How does a small binder grip a surface where oily side chains lie scattered among charges of both signs? That is the problem at this site, a patch of helix and strand on a putative quinol monooxygenase from Desulfovibrionaceae.

Our target is: MTKESKETTGTLPSRRFSSLAGACILLTALHGTPAAKAADAPEPARATTVRIAQLDIKPEFLEAFTAAVKEGMETALRVEPGVLAIYAVADRQNPAKLTFFEMYVDDDAYERHRNTPHFQKYFHTTKHMIARRLLLEAVPVELRDKHVVNSGLAGK

Our starting binder is a nanobody: EVQLLESGGGLVQPGGSLRLSCAASGFTFSIDIMSWVRQAPGKGPEWVSGIDEDGDETYYADSVKGRFTISRDNSKNTLYLQMNSLRAEDTAVYYCAKITDGNYRLVGARYRGQGTLVTVSS

Backbone model:
């Protein structure tokens, strides 16, 4: 990034948005029933945190960047309970233009994620590979899926 | 926990200079964009300046360009604002802000300090 580069636009707002309460699961009992989650209905300050990043990768580093970010994403999802989802896609016509959609339980979980050794390794490894970074402000309107994306669609 | 502590404010005459400091702790300072935001009496917050994670890119509001210089020392976890050629309209409480989403122009950042008062008066 050069000095006096364009200001970042589409900035993600720091506001939190309430997520929908899940269904009740019973139990054996009553191990503090899942209904307690609904009874603890999230206040707005603890809503799911969404981060959207659009990165232009220097073409000569695309392979190295992709390897590093995949390792960071895999580690985060495996070891951080507060990281709910990280999706990465490339522009169809320019594979060096990547978009990330990330979900965290709340803003504190996002902050903890940034302070992990695996995030810092990713950051320091890839900092020089990124030509442009745009962060978009977002609040959830609706977050739903059928859990098919995390099945390793690329794996054969 | 994130802690940001601003210092260096005071009373200065128009045309004078001040250097603000912000001591950071409780997070990895070197991976975050930092900014200065100010709030004049009776007004909303106004973004002043921003700096990227290693200090290579700096940004300024038009009202302060050429007079203010933002810098950081990652070995000391400290952010600075050198303010020269101060004017009465620079009178405000100045806040150091930690930016976690890349919006260096964000005025309502969740992580900011308690502020330091700068008064420019003859």
């Amino acid at each position: 990034m050069t000095k006096e580069s364009k200001e970042t636009t589409g900035t993600l707002p720091s506001r939190r948005f309430s997520s929908l309460a899940g269904a009740c699961i019973l139990l054996t009992a009553l191990h503090g029933t899942p209904a307690a989650k609904a009874a603890d209905a999230p206040e707005p300050a603890r809503a799911t945190t969404v981060r959207i990043a659009q990165l232009d990768i220097k073409p000569e580093f695309l392979e190295a960047f992709t390897a590093a970010v995949k390792e960071g994403m895999e580690t985060a999802l495996r070891v951080e309970p507060g990281v709910l989802a990280i999706y990465a896609v490339a522009d169809r016509q320019n594979p060096a233009k990547l978009t990330f959609f990330e979900m965290y339980v709340d803003d504190d979980a996002y902050e903890r994620h940034r302070n992990t050794p695996h995030f810092q390794k990713y950051f320091h490894t890839t900092k020089h590979m990124i030509a442009r970074r745009l962060l978009l402000e977002a609040v959830p309107v609706e977050l739903r899926d059928k859990h098919v994306v995390n099945s390793g669609l690329a794996g054969k | 926990e994130v802690q940001l502590l601003e210092s260096g404010g005071g009373l200065v005459q128009p045309g004078g200079s001040l250097r603000l400091s912000c001591a950071a702790s409780g997070f990895t300072f070197s991976i975050d964009i930092m900014s200065w935001v100010r709030q004049a009496p009776g007004k909303g917050p106004e973004w002043v300046s921003g700096i990227d994670e290693d200090g290579d890119e700096t940004y300024y509001a038009d009202s302060v360009k050429g007079r203010f210089t933002i810098s950081r020392d990652n070995s000391k976890n400290t952010l600075y604002l050198q303010m020269n050629s101060l004017r009465a309209e620079d009178t405000a409480v100045y806040y150091c802000a930690k930016i976690t989403d890349g919006n260096y122009r964000l005025v309502g950042a969740r992580y900011r300090g308690q502020g330091t008062l700068v008064t420019v008066s003859s």

Every structure and every verdict on binding here is computed, not measured. Numbering runs sequentially along each chain, with no antibody scheme. Each round makes replacements in the parent sequence, the best binder so far.

## Round 1: Positions 100 and 102

We begin in CDR3 with T100→Y + G102→N. The backbone of T100 hydrogen-bonds to target Y110, while G102 only grazes target L135.

The pair is expected to enhance affinity, and it enters the parent sequence. In a different pose, Y100 rests against target R51, Y110, R114 and E137 and hydrogen-bonds to E111. N102 hydrogen-bonds to the target's backbone at R133 and L135. Both a broader contact surface and a grip on the strand could contribute.

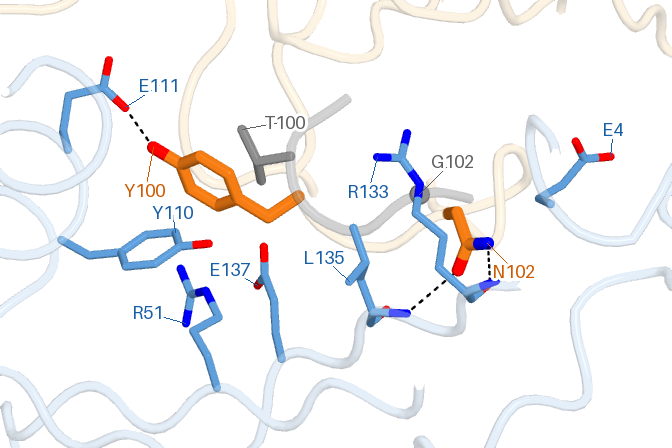
T100→Y + G102→N, with old side chains gray, new ones orange, and target residues, including R51, Y110 and L135, blue. Here and below, any dashes link polar atoms that lie close in one sampled model; the text counts only contacts that most of the models share.

## Round 2: Positions 57 and 110

Next comes E57→W + R110→K. E57, in CDR2, touches target K3, and R110, in CDR3, forms a salt bridge with target D107.

The change is predicted to be harmless but no real help, so the parent sequence stands. W57 finds no lasting partner, and K110 merely brushes target D107 and D108. New contacts between CDR3 and the strand may offset those losses.

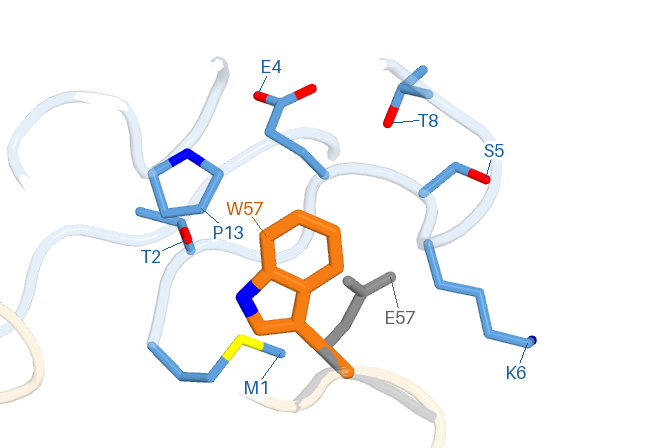
E57→W near target M1, T2 and E4, with the old binder overlaid on the new pose.

## Round 3: Positions 30 and 31

In CDR1 we have S30→D + I31→V. S30 has no stable contact. I31 lies against target R114, F119 and F123, with its backbone hydrogen-bonded to R114.

This is predicted to boost binding greatly, and both replacements carry forward. V31 keeps the backbone bond and the phenylalanine contacts, while D30 skims target F123 and H124. The binder shifts, pairing its D52 with target K127 and bringing its L106 onto target E137. Perhaps the smaller valine allows better seating, though we cannot separate its effect from the aspartate's.

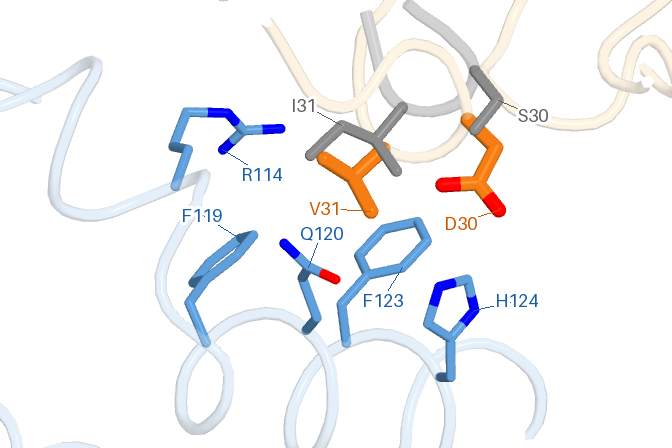
S30→D + I31→V beside target R114, F119, F123 and H124.

## Round 4: Positions 30 and 31 again

Now take D30→P + V31→E. D30 lightly touches target F123 and H124, and V31 sits on target F119 and F123.

Predicted binding diminishes sharply, and we keep the parent sequence. No reliable pose emerges. Plausibly, a carboxylate is costly to bury against aromatic rings, and proline may distort the loop.

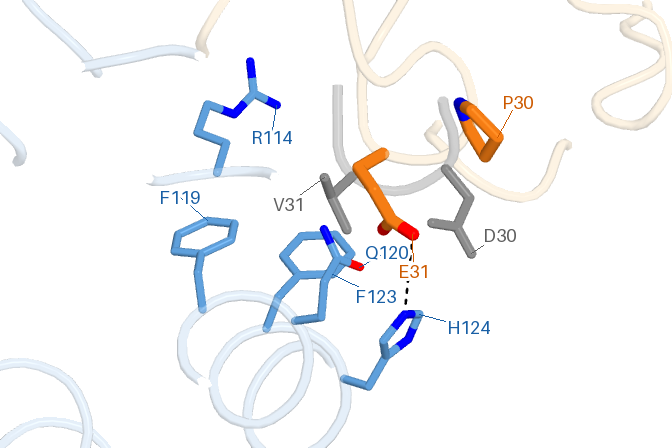
D30→P + V31→E with target R114, F119, F123 and H124.

## Round 5: Positions 27 and 53

What about F27→L + E53→D? F27, in CDR1, grazes target E111 and N115. E53, in CDR2, leans on target F123 and forms a salt bridge with R133.

These conservative replacements are expected to reduce affinity severely, and neither is kept. The pose is too uncertain to read, but aspartate may be too short to reach target R133, or F27 may support its own loop.

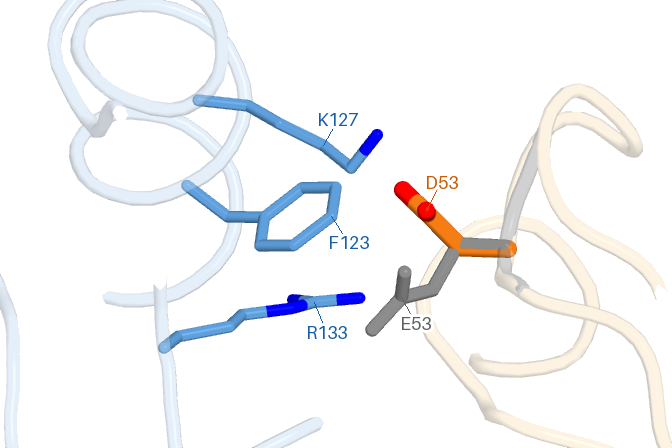
E53→D placed on the earlier pose, near target F123, K127 and R133.

## Round 6: Positions 100 and 106

Back in CDR3, consider Y100→I + L106→N. Y100 now spans target R51, Y110 and L135 through E137, and L106 also touches E137.

The pair is predicted to be harmful and is dropped. I100 holds only target Y110, N106 has no settled contact, and the binder's N102 loses its hydrogen bonds to the strand. The old side chains may help hold the whole loop in place.

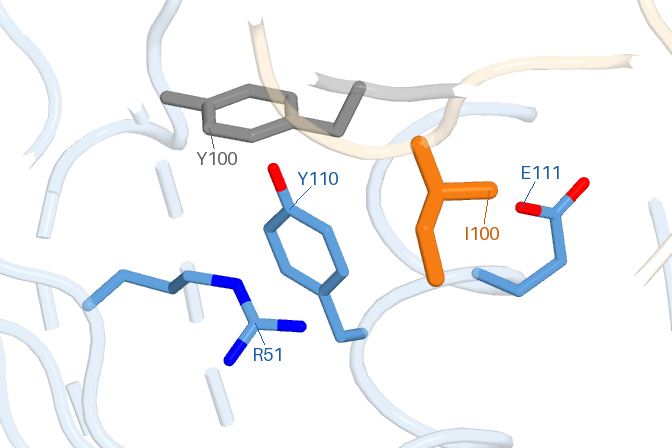
Y100→I near target R51, Y110 and E111, with the old binder overlaid on the new pose.

## Round 7: Positions 53 and 103

Here we have E53→D + N103→P. E53 pairs with target R133, and N103, in CDR3, brushes target L134 through L136.

Affinity is expected to fall steeply, so the parent sequence stays. D53 still touches target F123 but pairs with K127, which the binder's D52 gives up. P103 makes no lasting contact. This fits the idea that aspartate lacks reach, although proline could also disturb CDR3.

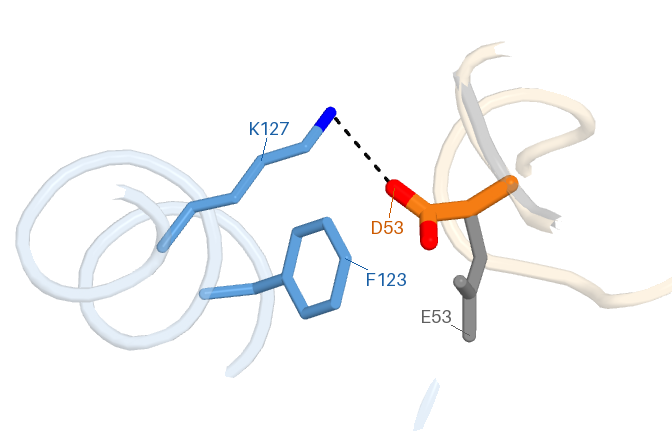
E53→D near target F123 and K127, with the old binder overlaid on the new pose.

## Round 8: Positions 27 and 53 again

With F27→Y + E53→T, we change the ring that skims target E111 and N115, and the glutamate that contacts target F123 and R133.

The result is predicted to be very harmful and is set aside. There is no trustworthy pose to inspect, but threonine cannot supply a salt bridge, which is one possible cause.

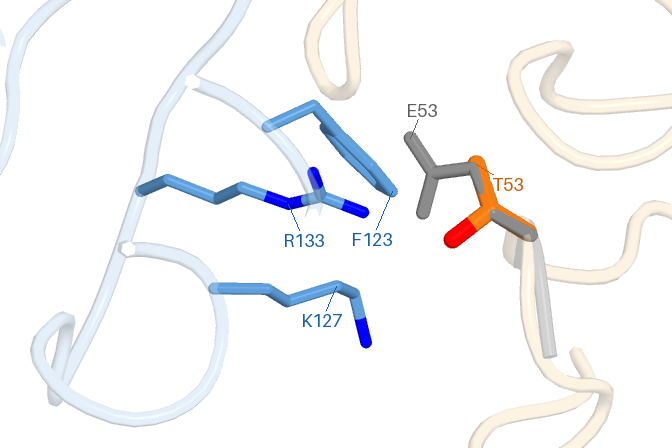
E53→T placed on the earlier pose, near target F123, K127 and R133.

## Round 9: Positions 31 and 101

V31→D + D101→V trades residues between CDR1 and CDR3. V31 contacts target F119 and F123, and D101 rests on target L136.

The trade is predicted to diminish binding drastically, and the parent sequence remains. No dependable pose results. As in round 4, an acid facing the phenylalanines is a suspect, but again it has company.

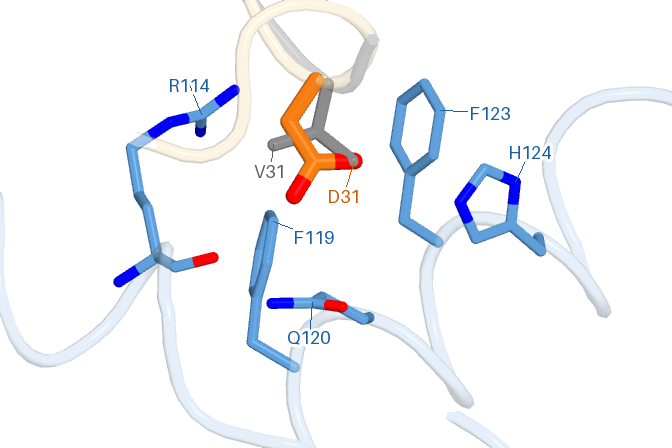
V31→D placed on the earlier pose, near target R114, F119 and F123.

## Round 10: Positions 53 and 101

E53→W + D101→V makes two acidic positions hydrophobic. E53 engages target F123 and R133, while D101 touches target L136.

We see a large drop in expected affinity, and keep neither. The binder cannot be placed with confidence. Tryptophan might suit a neighbouring phenylalanine, but its bulk and missing charge may outweigh that.

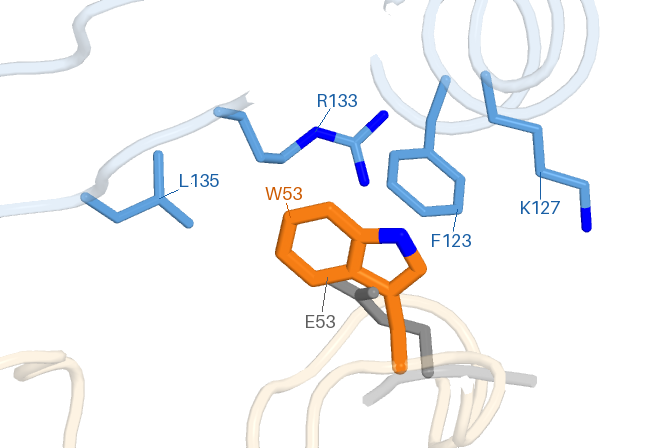
E53→W with target F123, K127, R133 and L135.

## Round 11: Positions 100 and 101

Now for Y100→T + D101→V. Y100 stretches from target R51 and Y110 to the strand around L136, where D101 also rests.

This is expected to reduce affinity, leaving the parent sequence unchanged. T100 only grazes target R51, Y110 and E111, V101 moves onto R51, and the binder's L106 leaves target E137. Threonine seems too small to cover the tyrosine's ground.

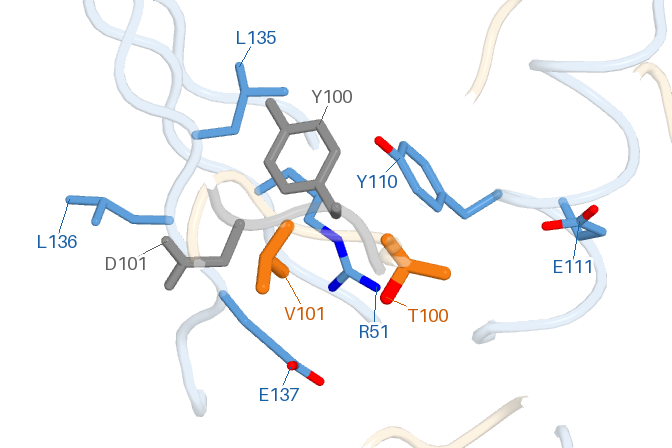
Y100→T + D101→V near target R51, Y110 and L136, with the old binder overlaid on the new pose.

## Round 12: Positions 32 and 111

Consider D32→N + Y111→I. D32, in CDR1, forms a salt bridge with target R114 and lies near target E111. Y111, in CDR3, hydrogen-bonds to target D108.

The pair is predicted to be helpful and joins the parent sequence. N32 just brushes target R114, I111 has no regular partner, and the binder's D30 gains a hydrogen bond to target H124. Relieving repulsion from target E111 may be worth more than the lost bonds, though neither replacement is tested alone.

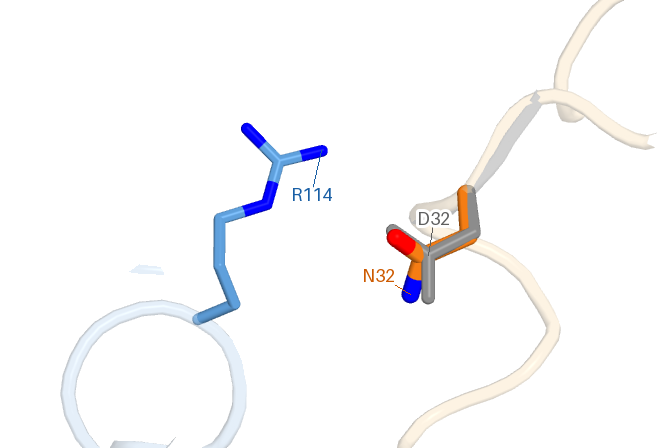
D32→N near target R114, with the old binder overlaid on the new pose.

## Round 13: Positions 100 and 110

Next is Y100→W + R110→K. Y100 now lies against target R51, I52 and L135 through E137, hydrogen-bonding to the I52 backbone. R110 pairs with target E137, close to R51.

Binding is predicted to diminish, so we keep neither. W100 still makes broad contact, but its hydrogen bond goes to the backbone of target L136. K110 pairs with target D107, near the like-charged R16. Losing the I52 bond or the E137 salt bridge could be responsible.

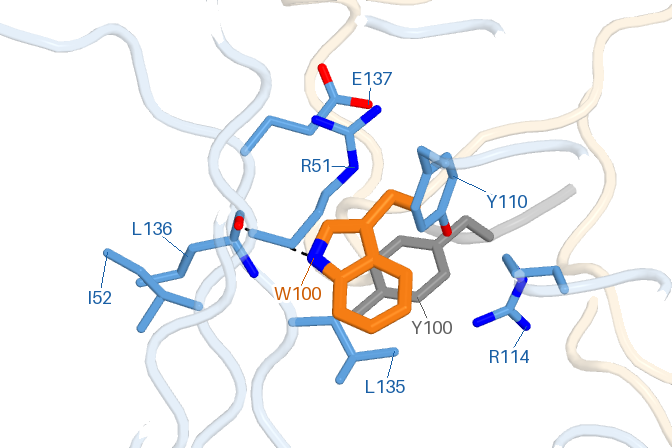
Y100→W among target R51, I52, Y110, L136 and E137.

## Round 14: Positions 32 and 105

N32→D + R105→K changes two lightly engaged residues. N32 skims target R114, and R105, in CDR3, skims target L136.

This is expected to reduce affinity greatly, and the parent sequence holds. D32 regains both the salt bridge to target R114 and the repulsion from E111, while K105 grazes target L12. The binder's Y100 loses its I52 hydrogen bond and its packing with target L135 and L136, so the cost may partly lie in unseating CDR3.

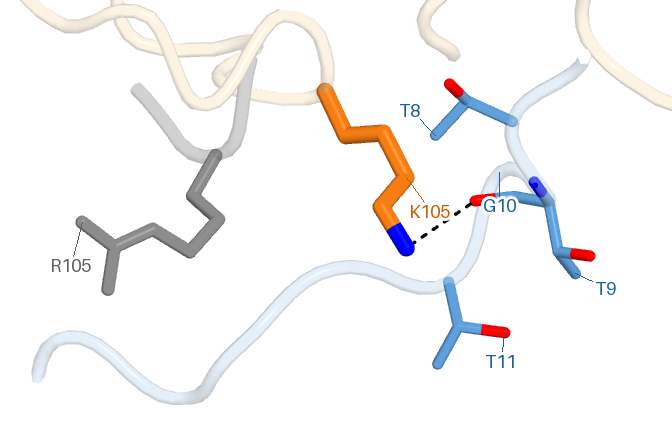
R105→K near target T8 through T11, with the old binder overlaid on the new pose.

## Round 15: Positions 32 and 53

Take N32→E + E53→V. N32 sits lightly by target R114, and E53 contacts target F123 and R133.

The combination is predicted to be strongly harmful and is discarded. E32 pairs with target R114 but approaches E111. V53 keeps the F123 contact without the salt bridge, suggesting that packing alone is insufficient, though the new acid may share the blame.

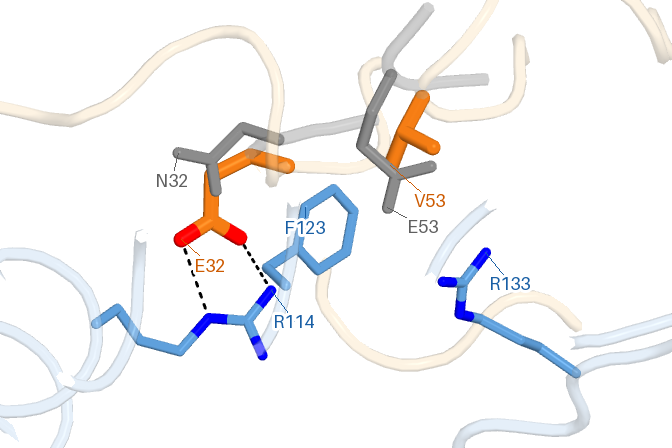
N32→E + E53→V with target R114, F123 and R133.

## Round 16: Positions 32 and 100

What about N32→Q + Y100→D? N32 brushes target R114, while Y100 covers target R51, I52 and L135 through E137.

Predicted binding falls a long way, and neither replacement carries forward. Q32 behaves much like asparagine. D100 forms a salt bridge with target R51 but sits near target E111 and E137. Exchanging a broad ring for a charge among like charges is the likelier problem.

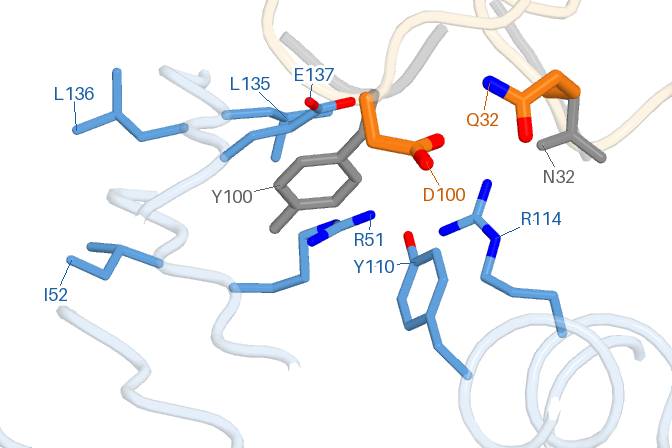
N32→Q + Y100→D with target R51, Y110, R114 and E137.

## Round 17: Positions 100 and 111

Y100→T + I111→Y brings back two starting residues. Y100 lies across the target's strands, and I111 has no steady partner.

The reversal is expected to reduce affinity, so the parent sequence stays. T100 only skims target R51, Y110 and E111, and Y111 grazes E111. The binder's N102 loses its backbone-to-backbone bond with target L135. Again, the ring at position 100 appears to support its neighbours.

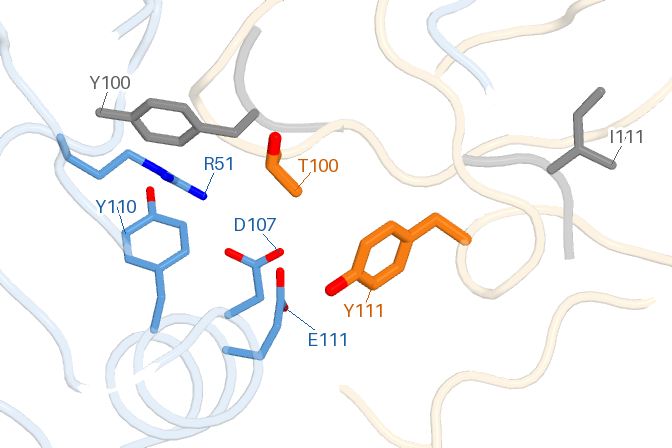
Y100→T + I111→Y near target R51, D107, Y110 and E111, with the old binder overlaid on the new pose.

## Round 18: Positions 32 and 102

Now consider N32→E + N102→L. N32 lightly touches target R114. N102 rests on target L134 and L135 and hydrogen-bonds to the backbone of R133 and L135.

This pair is predicted to be harmful and is not kept. E32 again meets both target R114 and E111, and L102 loses hold of the strand. Leucine's side chain cannot form hydrogen bonds, which probably contributes.

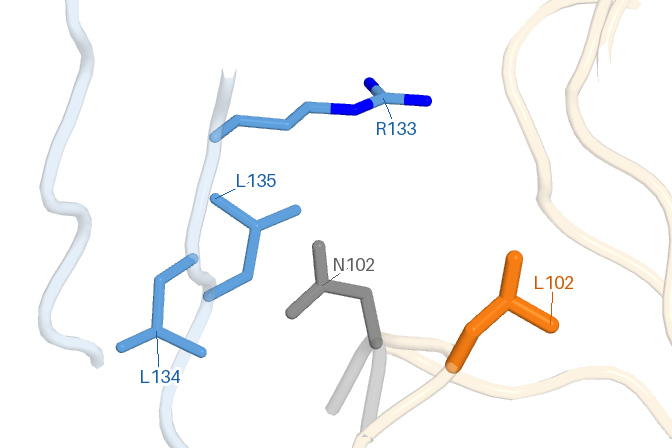
N102→L beside target R133, L134 and L135.

## What the predictions favor

The best design comes from round 12 and carries S30→D + I31→V + D32→N + T100→Y + G102→N + Y111→I. It is predicted to bind far better than the start, with a confidently modelled interface.

Its sequence is: EVQLLESGGGLVQPGGSLRLSCAASGFTFDVNIMSWVRQAPGKGPEWVSGIDEDGDETYYADSVKGRFTISRDNSKNTLYLQMNSLRAEDTAVYYCAKIYDNNYRLVGARIRGQGTLVTVSS

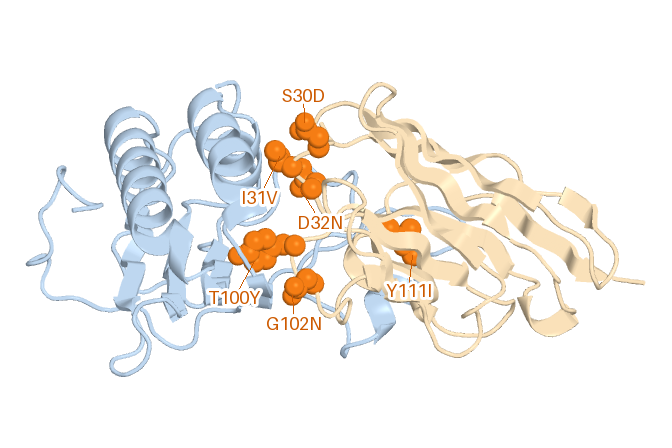
The final complex, with the target pale blue, the binder pale orange, and side chains that differ from the start as orange spheres.

So what does this target want? Replacements always come in pairs here, so each preference is an inference. Along the strands, the predictions favor tyrosine at binder position 100, for broad packing and a hydrogen bond, and asparagine at 102, to grip the target's backbone. The binder's L106 and R110 add contacts with target E137.

Over the helices, they favor a small hydrophobic residue at binder position 31, against target F119 and F123, and neutral asparagine at 32. The binder's T28, D30 and K98 supply polar contacts with target N115, H124 and E111, respectively. Between helix and strand, they favor glutamate at 53, long enough to lie on target F123 and pair with R133.

They argue against acids at binder positions 31, 32 and 100, smaller side chains at 100, and giving up E53 or N102. On this mixed surface, check a charge's other neighbours before counting on its salt bridge.